Client: The target is dihydrofolate reductase from Enterobacterales: MIISLIAALTTNHIIGKKNVIPWYLPIDIKWFKYHTLYKPIIMGRKTFESIGKKPLLNRLNIVLSRNLLNNYNGVFIAENIDEALSLIQDAYEVMVIGGSEIYNVFLPRAQRLYLTYIHNMVEIDGDILFPDYDIREWKSIFNSFYKVREDCFCYLHFSILERY

The starting binder is a nanobody, numbered sequentially along its chain: EVQVVESGGGLVQPGGSLRLSCAASGFSLSSDKSIIGWYRQAPGNQHERVAIISSGGTAYYPDSVKGRFTISRDNAKNTGYLQMNSLKSEDTAVYYCATFNTRYTGGRPNYWGQGTQVTVSS

A model of the two together, with the target as the first chain:
Amino acid sequence: MIISLIAALTTNHIIGKKNVIPWYLPIDIKWFKYHTLYKPIIMGRKTFESIGKKPLLNRLNIVLSRNLLNNYNGVFIAENIDEALSLIQDAYEVMVIGGSEIYNVFLPRAQRLYLTYIHNMVEIDGDILFPDYDIREWKSIFNSFYKVREDCFCYLHFSILERY
Amino acid sequence: EVQVVESGGGLVQPGGSLRLSCAASGFSLSSDKSIIGWYRQAPGNQHERVAIISSGGTAYYPDSVKGRFTISRDNAKNTGYLQMNSLKSEDTAVYYCATFNTRYTGGRPNYWGQGTQVTVSS
């Protein structure tokens, strides 16, 4: 089973500010959906709350929480990582969708990173970071670039990295 | 039509054993690659998960029941089981079976049974 992280981040590795994502990027939403559909997804409780406490459709939603939230239909509450992974051992790939604490815990086990680098977005103010990773441990297997608007120098770099 | 039904509860003395069954109907545990979980609730408490088994048969237990409880499944009978051994008075609760569909065809609900009472008393 491949453990993958998927995230959108600035070039300074900012992924958010106090549980708020400071950008709206429709093409990144399509990228996220494309790579998570029909796969198990793992998220922290705060991330689940930020998406409205409703499961993302057509994906097995796993929320890591010590509070058993049995009244959320279509969501599986796992108390720890080993429990979450043991239940999906027959999956080909599992997608870790955040937040920062969950990325930190899963990064050492991850084999693949799906990263959207946001370039030249003026005044992205954030204090929540994607974990540091050693680029020498990772091989780029996919790169695509998307210009957001002609009147700003903002562009997206979609990348898939695999661990050597 | 789509449901899970528990059975096998009852009154048992401390140190005794019970086997609970969770019969699914209206869907296939195998085809849906369902996860089966057993939960219990004593009066005044929240649900406690006591066993869980993946579609592939990998089981997980909390320390409170590890070594005493065994979850299993029989996909041909569309049924899950909880073997409870060395029962203690603190195991007294209503036991619920729940199933979690891992096939990704729409937002299918989790299915919960009505519960079966287990009472451990001398």
């Amino acid at each position: 089973m491949i453990i993958s992280l998927i995230a959108a981040l600035t070039t300074n590795h900012i992924i958010g500010k106090k549980n708020v994502i400071p950008w709206y990027l429709p093409i990144d939403i399509k990228w996220f959906k494309y790579h998570t559909l029909y796969k198990p997804i793992i998220m922290g409780r705060k991330t689940f709350e930020s998406i409205g406490k409703k499961p993302l459709l057509n994906r097995l939603n796993i929320v890591l929480s010590r509070n058993l939230l049995n009244n959320y239909n279509g969501v599986f509450i796992a108390e720890n990582i080993d429990e979450a992974l043991s239940l999906i051992q027959d999956a080909y790939e599992v997608m870790v969708i955040g937040g920062s604490e969950i990325y930190n815990v899963f990064l050492p086990r991850a084999q693949r990173l799906y990263l959207t680098y946001i370039h030249n977005m003026v005044e992205i103010d954030g204090d929540i970071l994607f974990p540091d990773y050693d680029i020498r441990e990772w091989k780029s297997i996919f790169n695509s670039f998307y210009k957001v608007r002609e009147d700003c120098f903002c562009y997206l770099h979609f990348s898939i990295l695999e661990r050597y | 039509e789509v449901q899970v039904v528990e059975s096998g509860g009852g009154l048992v003395q401390p140190g005794g054993s019970l086997r609970l069954s969770c019969a699914a109907s209206g869907f296939s545990l195998s085809s849906d690659k369902s996860i089966i979980g057993w939960y219990r609730q004593a009066p005044g408490n929240q649900h406690e998960r006591v066993a869980i088994i993946s579609s592939g048969g990998t089981a997980y237990y909390p320390d409170s029941v590890k070594g005493r409880f065994t979850i299993s499944r029989d996909n041909a009978k569309n049924t899950g089981y909880l073997q409870m051994n060395s029962l203690k008075s603190e195991d007294t609760a209503v036991y619920y079976c729940a199933t979690f569909n891992t096939r990704y065809t729409g937002g299918r609900p989790n299915y919960w049974g009505q519960g079966t009472q287990v009472t451990v008393s001398s």

Consultant: The structures and binding effects discussed here are plausible, but all are computed rather than measured.

Client: Would you expect I35D with T105N to loosen this binder's hold on the target?

Consultant: Yes, the predicted hold loosens, so the starting design remains the baseline. Binder Ile35, in CDR1, rests against target Leu87, while Thr105 in CDR3 only grazes target Asn58. The mutant has no reliable pose. Putting a charge against leucine is a plausible cause, but the two mutations are not separated.

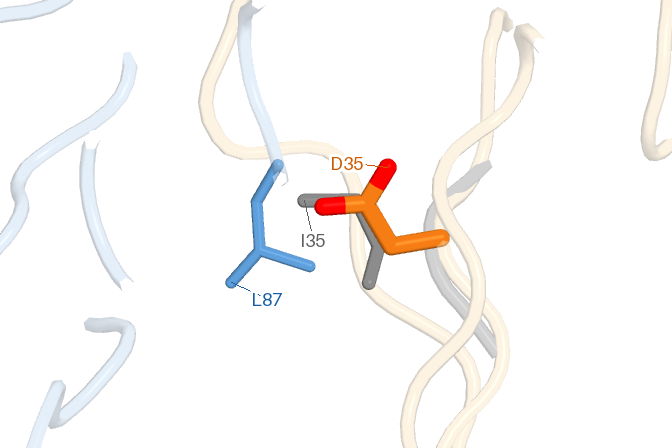
I35D is overlaid on the earlier pose beside target Leu87, with the old side chain gray, the new one orange and the target blue. Throughout, dashed lines are the polar contacts of just the one model drawn; the text follows the consensus of the predictions, so the two can differ.

Client: Does Y60F raise, lower or preserve binding?

Consultant: It raises predicted binding and is carried forward. In CDR2, Tyr60 hydrogen-bonds to target Asn80 and lies against Glu83. Without the hydroxyl, Phe60 sits along target Asp82, Glu83 and Ser86. Elsewhere, binder Lys33 gains a salt bridge to target Asp90 and binder Tyr39 a hydrogen bond to target Asn70, while some contacts go, including binder Arg49's bond to the target Ile77 backbone. The benefit may come from this wider adjustment.

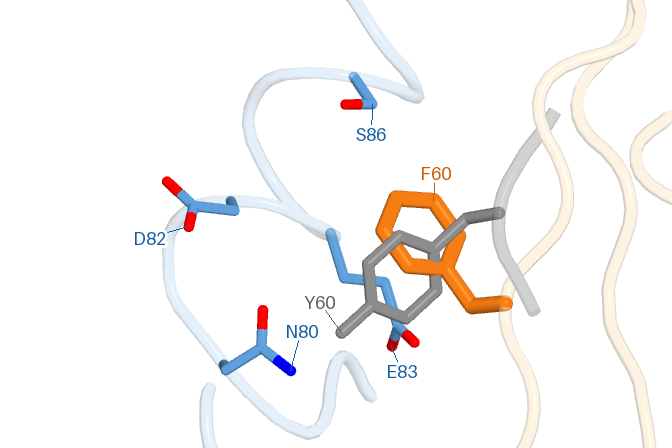
Y60F is shown with target Asn80, Asp82, Glu83 and Ser86.

Client: What is the expected outcome of R108K with P109L, relative to the baseline?

Consultant: Binding is likely comparable, and neither is kept. In CDR3, position 108 loses its backbone hydrogen bond with target Gly74, while Leu109 leans on target Arg59, where proline only brushed Asn73. The binder shifts, gaining a hydrogen bond from its Ser55 to target Asp90 but losing its Lys33 salt bridge. These and other exchanges seem to cancel.

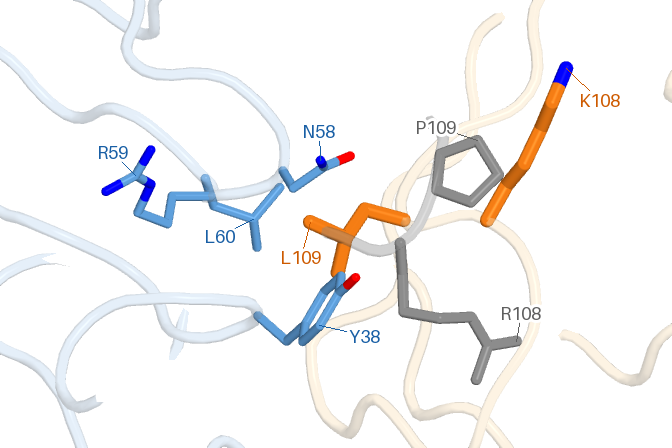
R108K and P109L are shown near target Tyr38, Asn58, Arg59 and Leu60, with the old binder overlaid on the new pose.

Client: Does binding rise after S54D, G107N and N110D?

Consultant: No, it is predicted to fall, and the baseline stands. Binder Ser54 lightly touches target Ser86 and Leu87, binder Gly107 skims target Pro55, Leu57 and Gly74, and binder Asn110 hydrogen-bonds to the target backbone at Tyr72 and Val75. The mutant cannot be placed with confidence. Aspartate's side chain cannot donate hydrogen bonds as asparagine's does, which may matter, though any of the three could be responsible.

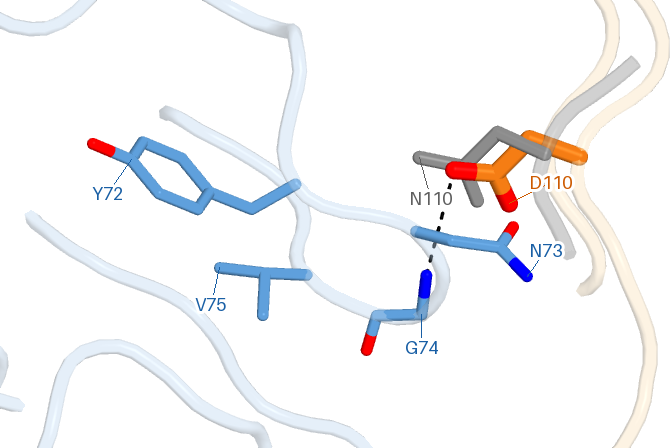
N110D is shown with target Tyr72, Asn73, Gly74 and Val75.

Client: Would you expect S54R alone to loosen the hold?

Consultant: Yes, the modelled hold loosens, so it is dropped. The small CDR2 serine sits close to the target helix at Ser86 and Leu87. With arginine, no dependable pose emerges. My inference is that a long, charged side chain fits poorly beside that leucine, despite the target's acidic residues nearby.

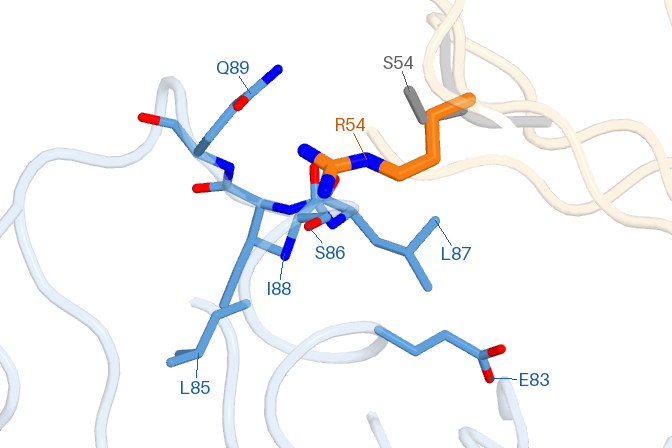
S54R is overlaid on the earlier pose near target Glu83, Ser86, Leu87 and Gln89.

Client: Do I35L, G106L and P109R together raise, lower or preserve binding?

Consultant: They lower predicted binding sharply and are discarded. Binder Ile35 nestles against target Phe76 and Leu87, binder Gly106 skirts the target stretch around Leu57 and Asn58, and binder Pro109 just reaches target Asn73. There is no trustworthy mutant pose to inspect. Leucine could crowd the space at 106 or fit differently at 35, and losing proline could relax CDR3, but the blame cannot be divided.

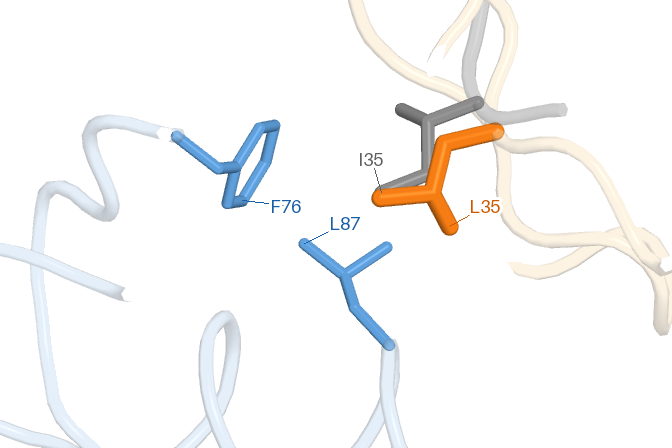
I35L is shown with target Phe76 and Leu87.

Client: How is T105D expected to compare with the baseline?

Consultant: It is likely to bind about as well, and threonine stays. Binder Thr105 has no lasting contact here, and aspartate only brushes target Asn58. A side chain so little involved can presumably keep its charge in water at little cost.

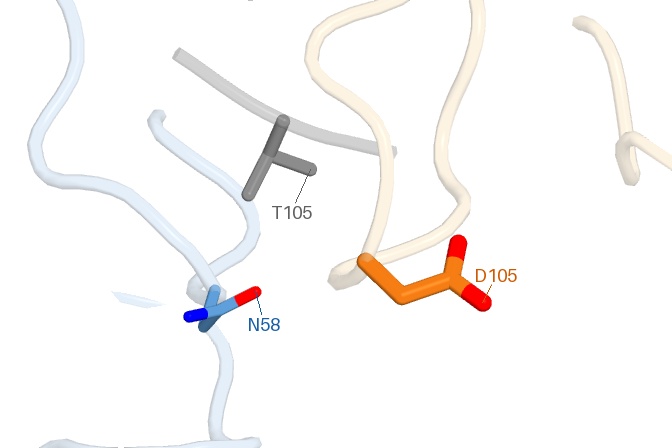
T105D is shown beside target Asn58, with the old binder overlaid on the new pose.

Client: Does binding rise after G106S with N110Q?

Consultant: Yes, predicted binding rises greatly, and this becomes the baseline. Ser106 gives up glycine's faint contacts. Where Asn110 bonds to the target backbone at Tyr72 and Val75, the longer Gln110 lies against Gly74 and bonds to its backbone. The pose shifts: binder Arg49 regains its bond to target Ile77, and binder Ile52 meets target Leu87 again, though binder Lys33's salt bridge becomes a simple contact. An amide with more reach may allow better seating, but neither mutation is tested alone.

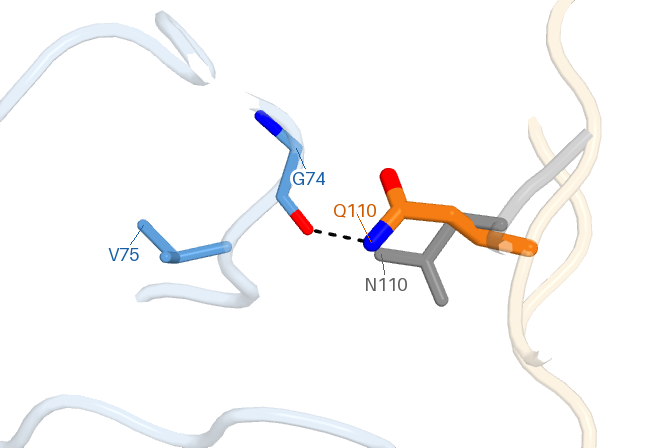
N110Q is shown with target Gly74 and Val75, with the old binder overlaid on the new pose.

Client: Would you expect K33R, F60Y and T102I to loosen the hold?

Consultant: No, the computed hold tightens, and all three are carried forward. Binder Arg33 lies against target Asp90, as lysine did. The restored Tyr60 keeps its ring on target Glu83 and Leu87 and hydrogen-bonds to Ser86, so the hydroxyl's value may depend on the pose. In CDR3, Ile102 meets the same target residues as threonine, Ile88 and Ala91, but its fully nonpolar side chain probably suits them better. This mutant alone cannot assign the credit.

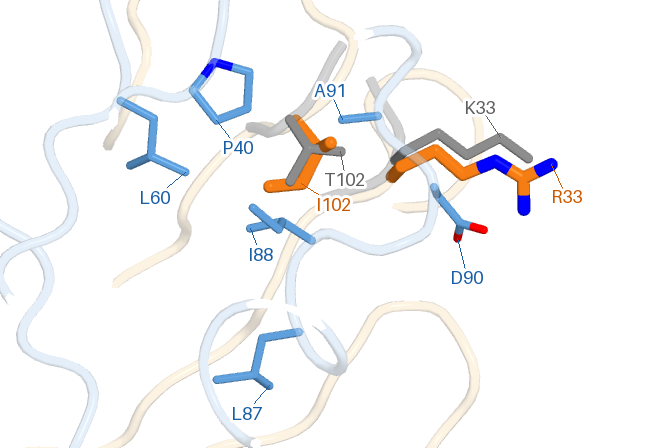
T102I and K33R are shown with target Leu60, Leu87, Ile88, Asp90 and Ala91.

Client: Does R103G with P109M raise, lower or preserve binding?

Consultant: It lowers predicted binding greatly, so the baseline is unchanged. Binder Arg103 hydrogen-bonds to the target Asp90 backbone and to Tyr92, and also rests on that tyrosine. Glycine keeps none of this. Met109 touches target Asn58 and Arg59, where proline touches Arg59 and Leu60, and binder Tyr104 loses its bonds to the target backbone. Removing arginine may unsettle this part of CDR3, although methionine could contribute.

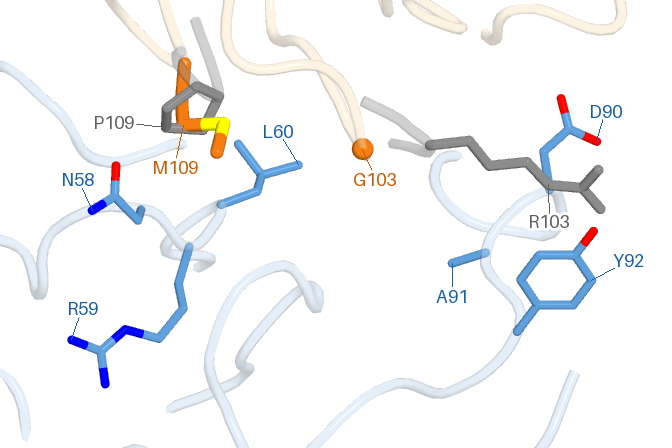
R103G and P109M are shown with target Asn58, Arg59, Leu60, Asp90 and Tyr92.

Client: What outcome is expected for Y60Q, Y104F and P109V against the baseline?

Consultant: Binding is likely much impaired, and none is kept. Binder Gln60 retains the bond to target Ser86 but loses the ring's contact with Leu87. Binder Phe104 still meets target Tyr38, but lacks tyrosine's hydrogen bonds to the Asn58 and Arg59 backbone. Val109 keeps proline's partners and adds target Asn58. The losses at 60 and 104 therefore look the likelier causes.

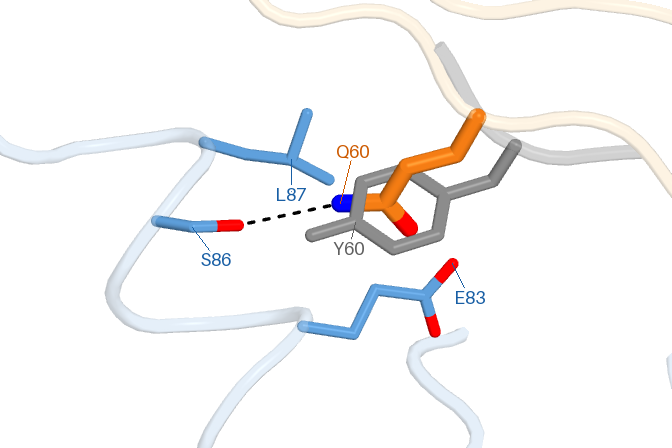
Y60Q is shown with target Glu83, Ser86 and Leu87.

Client: Does binding rise after S54W, S55N and F100M?

Consultant: No, it falls steeply in the prediction, and the mutant is set aside. In the baseline, binder Ser54 sits against target Leu87, binder Ser55 hydrogen-bonds to target Asp90, and binder Phe100 covers target Leu60 and Phe76. The mutant's placement is uncertain. Tryptophan may be too bulky at 54, in keeping with S54R, but the other mutations could also disturb useful contacts.

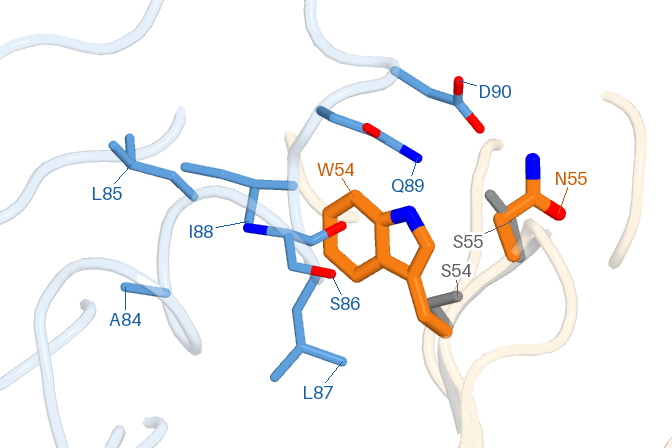
S54W and S55N are overlaid on the earlier pose beside the target stretch from Ala84 to Asp90.

Client: Would you expect N101K to loosen the hold?

Consultant: No, the predicted hold is about the same, and asparagine stays. Either residue at this CDR3 position only grazes target Leu60, which probably explains the tolerance. Elsewhere, binder Arg103 gains contact with target Asp90, while binder Glu48 leaves target Leu69.

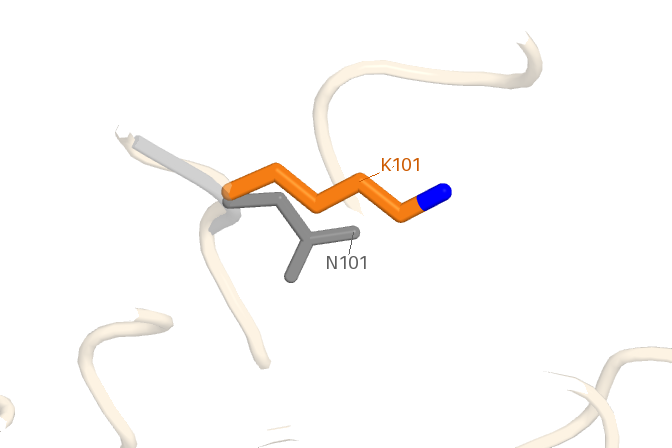
N101K is shown with no target residue close enough to draw.

Client: Does I102T raise, lower or preserve binding?

Consultant: It lowers predicted binding severely, so isoleucine stays. Binder Ile102 fits against target Ile88 and Ala91, and the threonine mutant has no convincing pose. This single reversal suggests that nonpolar contact matters here. Earlier baselines do dock with threonine, however, so the effect seems to depend on the surrounding sequence, and the contacts do not explain its size.

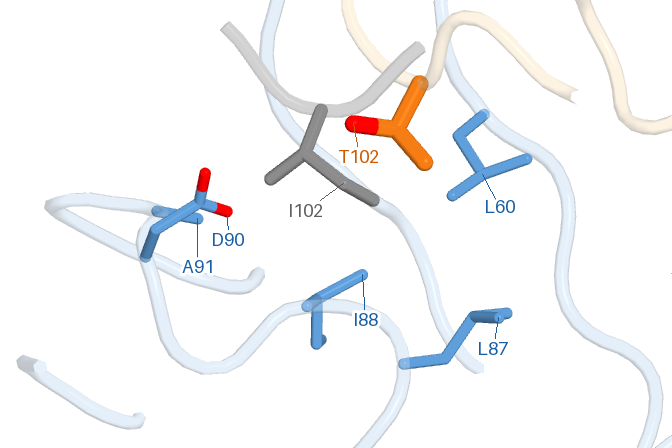
I102T is shown with target Leu60, Leu87, Ile88, Asp90 and Ala91.

Client: What is the expected outcome of I52Q, Y60K and P109E relative to the baseline?

Consultant: Binding is likely far weaker, and the baseline holds. Binder Ile52 contacts target Phe76 and Leu87, binder Tyr60 lies along the target helix, and binder Pro109 rests on target Arg59 and Leu60. No reliable pose is found for the mutant. All three mutations put polar or charged groups where nonpolar surfaces meet, which plausibly makes burial costly.

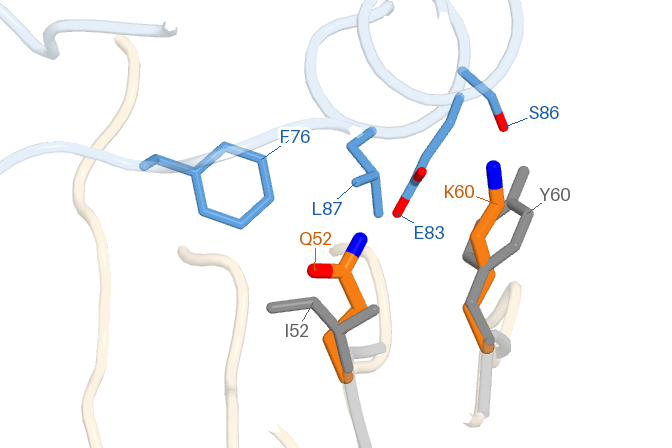
I52Q and Y60K are overlaid on the earlier pose with target Phe76, Glu83, Ser86 and Leu87.

Client: Which design is best overall?

Consultant: The one carrying K33R, T102I, G106S and N110Q, with position 60 back at tyrosine. It has a confidently modelled interface and is predicted to bind far better than the start: EVQVVESGGGLVQPGGSLRLSCAASGFSLSSDRSIIGWYRQAPGNQHERVAIISSGGTAYYPDSVKGRFTISRDNAKNTGYLQMNSLKSEDTAVYYCATFNIRYTSGRPQYWGQGTQVTVSS

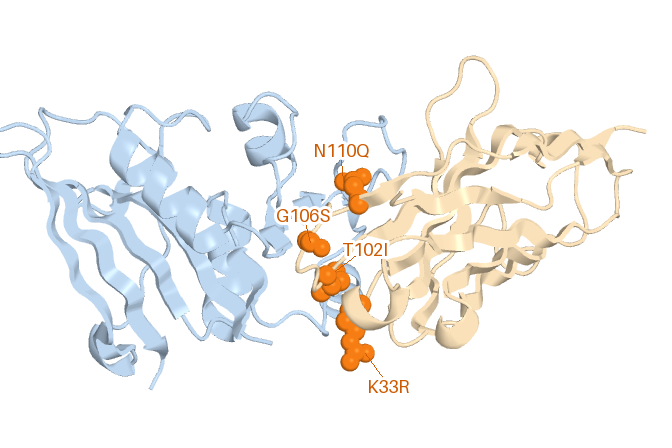
The final complex is shown with the target pale blue, the binder pale orange and the side chains that differ from the start as orange spheres.

Client: What does this target want from a binder?

Consultant: The predictions favor nonpolar cover over target Leu60, Phe76, Leu87, Ile88 and Ala91, supplied by binder Ile35, Ile52, Phe100, Ile102 and an aromatic ring at 60. Ile102 has direct support from a single reversal, whereas much of the rest comes from contacts and combined mutations.

Around that patch, they favor side chains that hydrogen-bond to the target backbone: binder Arg49 to Ile77, Arg103 to Asp90, Tyr104 to Asn58 and Arg59, and Gln110, introduced together with Ser106, to Gly74.

They also favor keeping a small serine at binder position 54. Positions 101 and 105 accept the charges tried, without gain. The changes to avoid appear to be polar or charged residues on the nonpolar patch, bulk at 54 and possibly 106, and removing the hydrogen-bonding groups at 103 and 104.